# Side chain by side chain: a minibinder for a MarR regulator

The target is a MarR family transcriptional regulator from Pseudomonadota: MTAGGRIDFDTVLLLVGRLNYAWTNTESLLIHLIAGLSGTDKEIATVTFLTLNTTRARIDLVERLSKLDRVDAAERKAILGLTGRIQRHSALRNRYNHCIYAFDPDGQHPRTIQMRIADRKDRLLMGQDTPLDEAALDEIRAALDALAEINRDIWQFISAHKYPA

The starting design is an 87-residue minibinder: GPGRVRIRIRSRRPEYNDFARFLARNLVDYHRRRHGTDGDIDVIVNVTDNSILFIITDDDGNEFRFLIFLDDDGEDELYNELKRLVQ

The binder's fourth strand pairs with a target strand through backbone hydrogen bonds to Y101 and F103. Its side chains reach target F9, L13 and V16 on one side, and I100, A102 and I113 on the other. Two binder helices cover a neighboring target patch that includes M115, I117 and L124.

All structures and binding effects here come from computational predictions, not measurements. Each variant is compared with the parent, the best design up to that point.

## 1. What does valine do at position 65?

The first substitution is R to V at position 65. Binder R65 rests against target F103, and their backbones are hydrogen-bonded. The variant is a far poorer predicted binder and cannot be placed reliably on the target. Valine could make the same backbone bond, so the long arginine side chain probably matters.

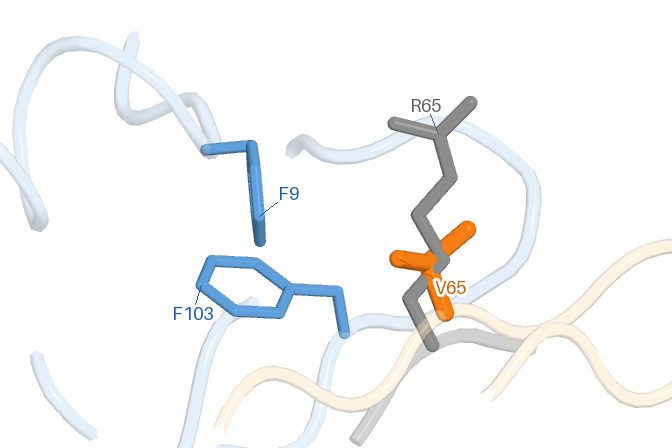
R to V at position 65, overlaid on the parent's pose, with the old side chain gray, the new one orange and target F9 and F103 blue. Here and below, any dashes link polar atoms that lie close in one sampled model; the text follows the consensus of the predictions, so the two can differ.

## 2. How does tryptophan fare at position 67?

L to W at position 67 enlarges a residue that touches target F9 and L13 and pairs with the Y101 backbone. The modelled interaction gets much weaker. No dependable binding geometry emerges, perhaps because the indole ring is too bulky for this space.

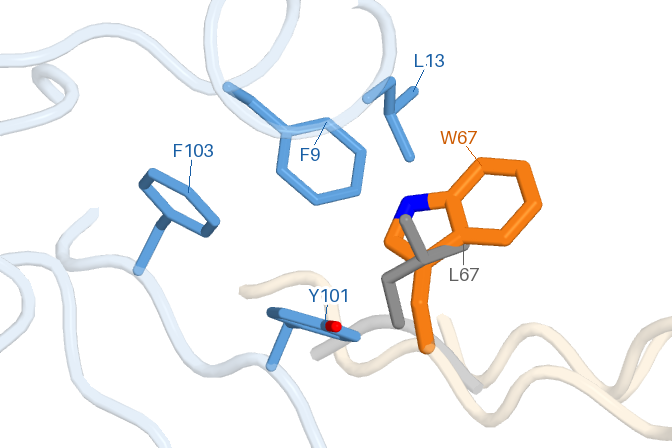
L to W at position 67, with target F9, L13, Y101 and F103.

## 3. Can leucine stand in at position 66?

F to L at position 66 removes a ring that lies against target I100, A102 and I113. The result is a large predicted loss, with the binder's placement uncertain. Leucine is also hydrophobic, but it probably cannot cover this patch as a broad, flat ring does.

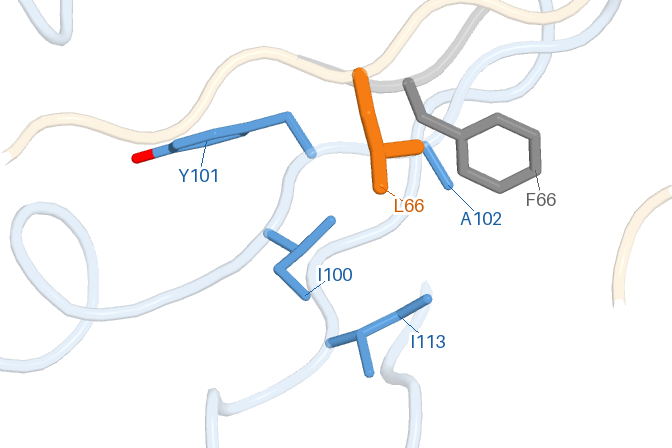
F to L at position 66, with target I100, Y101, A102 and I113.

## 4. What does a ring do at position 23?

L to F at position 23 alters a residue in the first helix that only grazes target M115 and L124. The variant underperforms badly in silico and yields no trustworthy complex. Light contact need not mean spare room, and the ring may crowd the interface or the binder's own core.

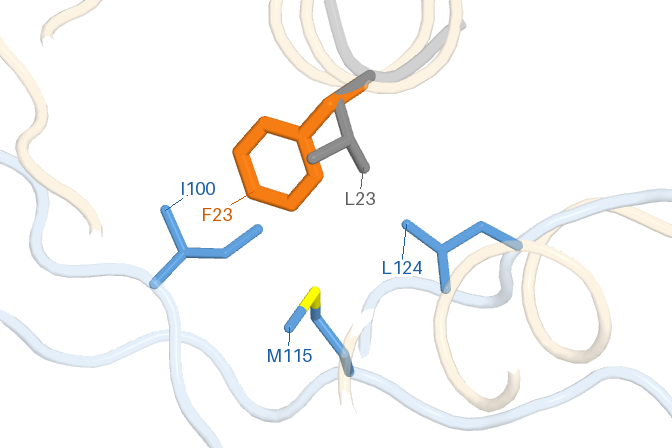
L to F at position 23, overlaid on the parent's pose, with target I100, M115 and L124.

## 5. What if position 67 is smaller?

L to V at position 67 shortens the side chain that meets target F9 and L13. This is expected to reduce affinity sharply, and the bound arrangement is unclear. With both tryptophan and valine disfavored, the site seems to select for leucine's size and shape.

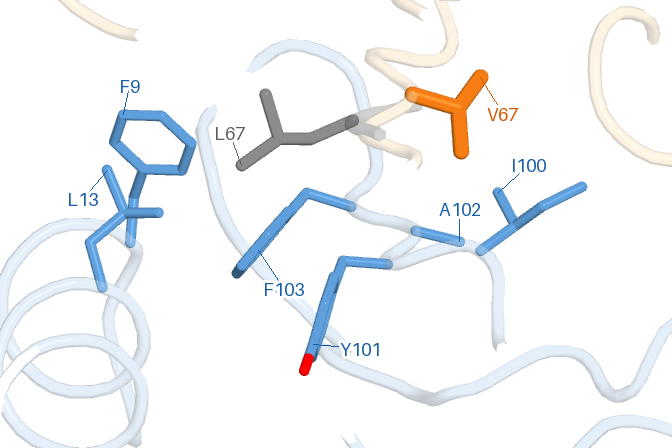
L to V at position 67, with target F9, L13 and I100 through F103.

## 6. How does valine compare at position 69?

F to V at position 69 trims a strand residue that contacts target L13, V16 and Y101. The predicted loss is large, so the starting design remains the parent. The model is too uncertain to show new contacts, but valine is probably too short to bridge the target's helix and strand.

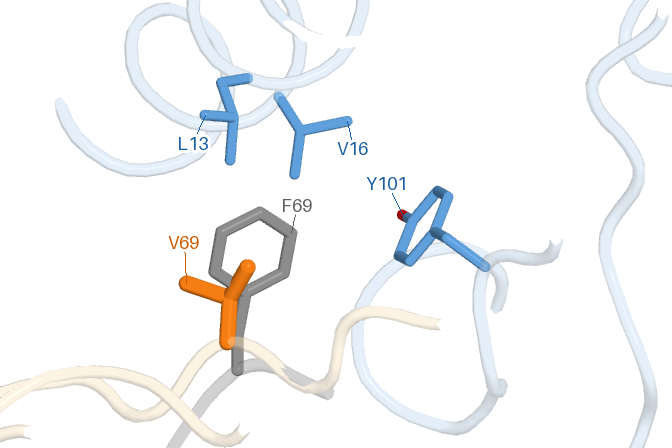
F to V at position 69, overlaid on the parent's pose, with target L13, V16 and Y101.

## 7. Can leucine stand in at position 64?

F to L at position 64 replaces a ring that leans on target D104 and P105. The variant outperforms the parent in silico, and L64 is carried forward. The leucine only brushes target F103, D104 and R111, while binder E63 and R65 gain contact with target P105. A smaller side chain may let its neighbors settle against the target's loop.

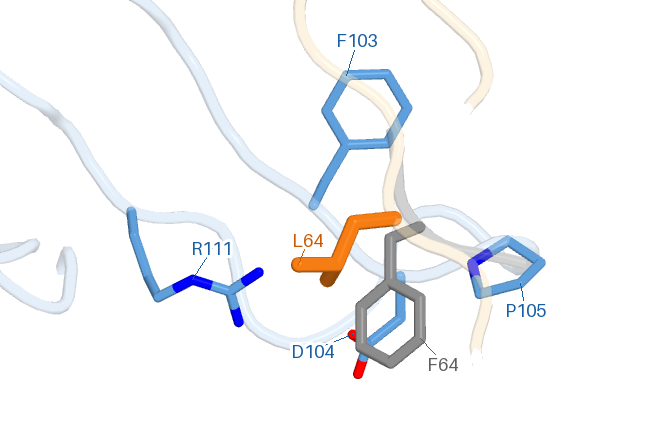
F to L at position 64, with target F103, D104, P105 and R111.

## 8. What if position 34 is uncharged?

R to I at position 34 changes a first-helix residue that forms a salt bridge with target D129 but also lies against the like-charged R111. The modelled interaction gets far weaker. Isoleucine just skims target I113, and the binder shifts. Binder Y30 loses its hydrogen bond to target D129, and binder F22 and L27 leave target L124 and M126, respectively. New contacts with target I100 and F103 apparently do not compensate. A β-branched, nonpolar residue may be ill suited to a helix at this charged edge.

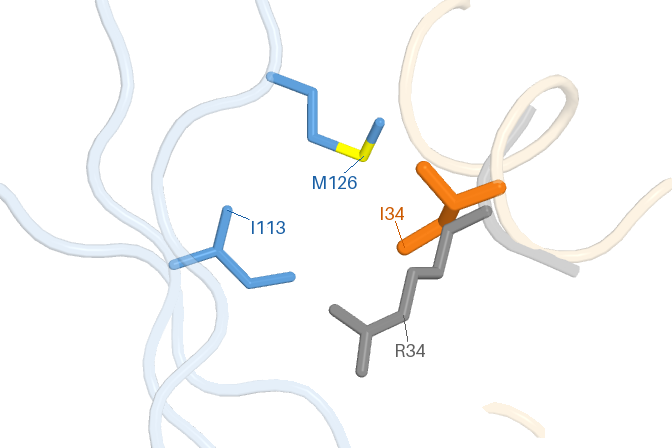
R to I at position 34, with the parent overlaid on the new pose beside target I113 and M126.

## 9. What does threonine do at position 76?

D to T at position 76 affects a loop residue with no consistent target contact. Predicted binding is essentially unchanged, and the parent stays. Threonine finds no steady partner either, which may explain the tie, although binder R65 and L78 lose touch with target P105 and H98, respectively.

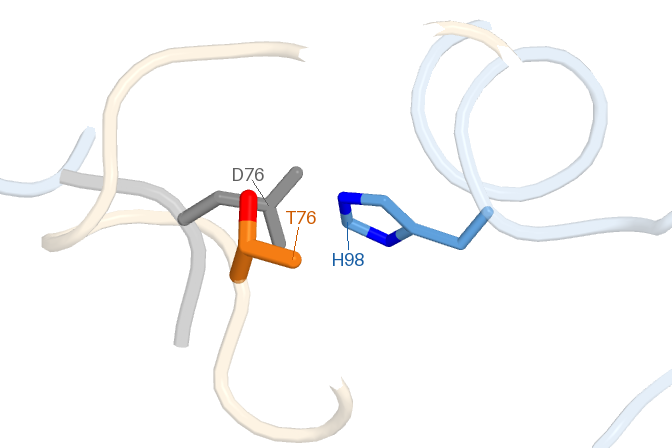
D to T at position 76, with target H98.

## 10. How does phenylalanine fare at position 78?

L to F at position 78 adds bulk to the second helix, where leucine touches target H98. The variant is a much poorer predicted binder, with no reliable placement on the target. The rigid ring may not fit between this helix and the target surface.

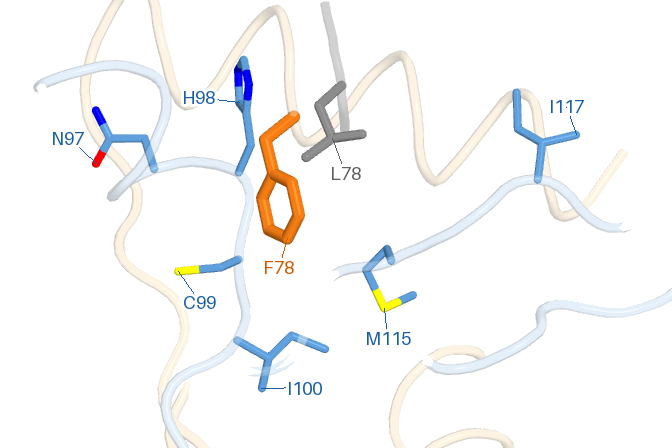
L to F at position 78, with target N97 through I100, M115 and I117.

## 11. What if position 68 carries a charge?

I to K at position 68 replaces a hydrophobic strand residue that sits against target I100. The substitution is expected to enhance affinity, and K68 joins L64 in the parent. Lysine keeps the I100 contact and adds a hydrogen bond to the backbone of target H98. Elsewhere, binder D73 gains a salt bridge with target R93, while binder L27 trades target I100 and M126 for M115. Lysine probably suits the site because its carbon chain preserves packing while its amine reaches a polar partner.

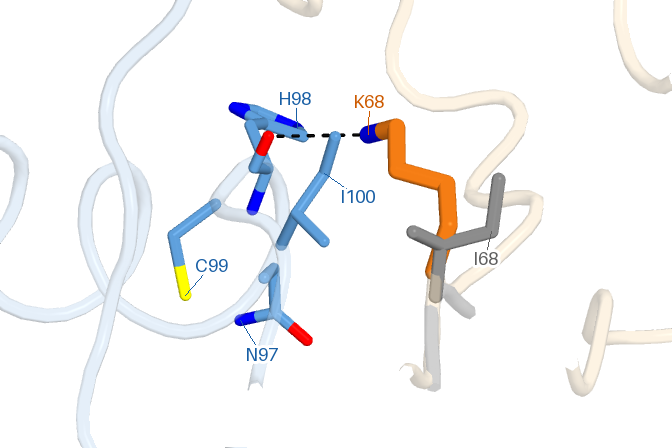
I to K at position 68, with target N97, H98, C99 and I100.

## 12. How does lysine compare at position 34?

R to K at position 34 revisits an arginine that now sits near target R111 without its earlier salt bridge. The variant performs about equally in silico and is not kept. Lysine leaves a positive charge beside R111, so the electrostatics probably change little. Binder F69 also loses contact with target L13, at no evident cost.

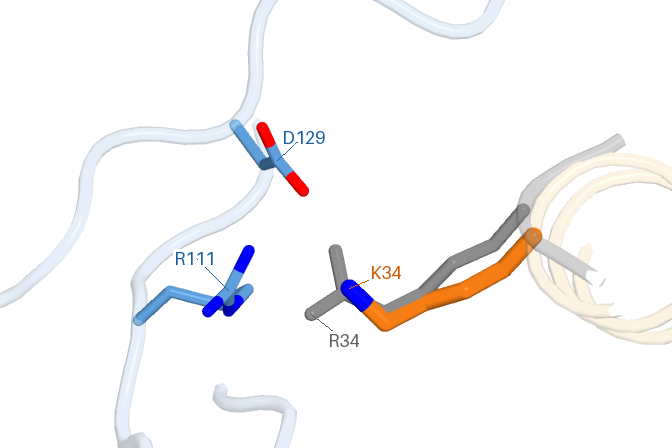
R to K at position 34, with target R111 and D129.

## 13. What does leucine do at position 30?

Y to L at position 30 replaces a first-helix residue that hydrogen-bonds to target R111 and D129 and contacts I113 and M126. The modelled interaction holds roughly steady, and the parent keeps Y30. Leucine loses the hydrogen bonds but still meets I113 and M126, suggesting that hydrophobic contact is this position's main contribution.

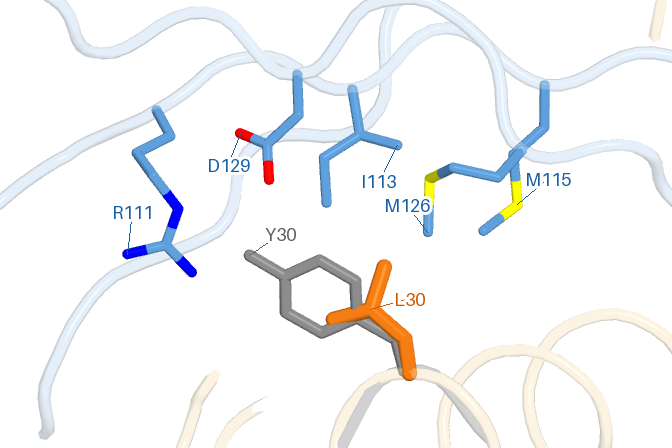
Y to L at position 30, with target R111, I113, M115, M126 and D129.

## 14. What if the charge at position 34 is reversed?

R to E at position 34 puts an acid where arginine faces target R111. Predicted affinity stays about level, so R34 remains. Glutamate forms a salt bridge with R111 but lies close to the negative target D129, and the two effects may cancel.

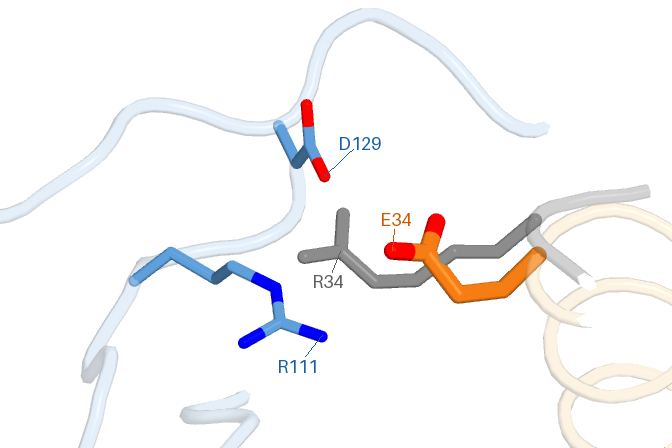
R to E at position 34, with target R111 and D129.

## 15. How does arginine fare at position 81?

E to R at position 81 reverses the charge of a second-helix residue that touches target I117. There is no clear predicted gain or loss, and the parent stands. Arginine also touches I117, probably through the carbon stem that both side chains offer.

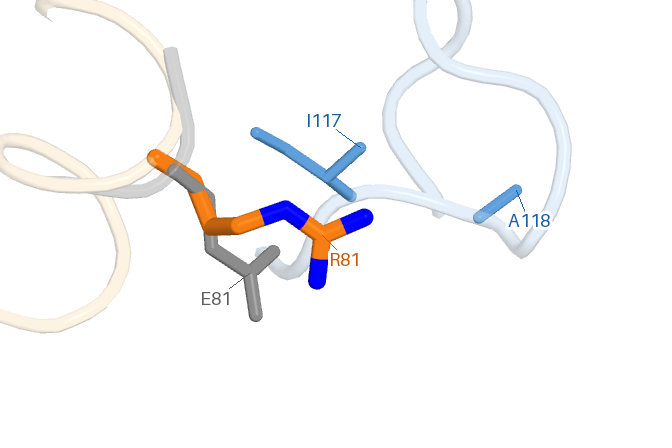
E to R at position 81, with target I117 and A118.

## The best design

The best design combines F to L at position 64 with I to K at position 68: GPGRVRIRIRSRRPEYNDFARFLARNLVDYHRRRHGTDGDIDVIVNVTDNSILFIITDDDGNELRFLKFLDDDGEDELYNELKRLVQ

It is a far better predicted binder than the start, and its interface is modelled with confidence. The strand pairing persists, and a binder loop now contributes: D71 and D73 form salt bridges with target R93, while E75 hydrogen-bonds to target N94 and the backbone of T55 and R56.

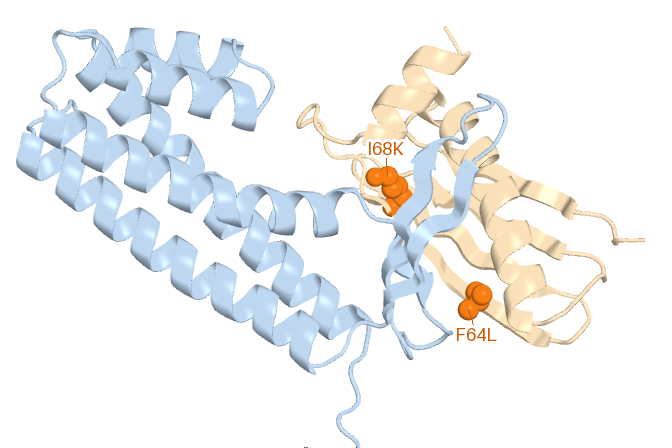
The whole final complex, with the target pale blue, the binder pale orange and the changed side chains, L64 and K68, as orange spheres.

## What this target wants from a binder

The predictions favor a strand paired with target Y101 and F103, carrying closely fitted side chains: a long arginine at binder position 65, aromatic rings at 66 and 69, and leucine at 67. They prefer leucine to phenylalanine at 64. At 68 they favor lysine, which can both lie against target I100 and reach the H98 backbone.

The binder's edges allow more choice in the models: tyrosine or leucine at 30, aspartate or threonine at 76, and long side chains of either charge at 34 and 81. The predictions argue against shrinking positions 65, 66, 67 or 69, replacing the leucines at 23, 67 or 78 with aromatic residues, and placing isoleucine at 34.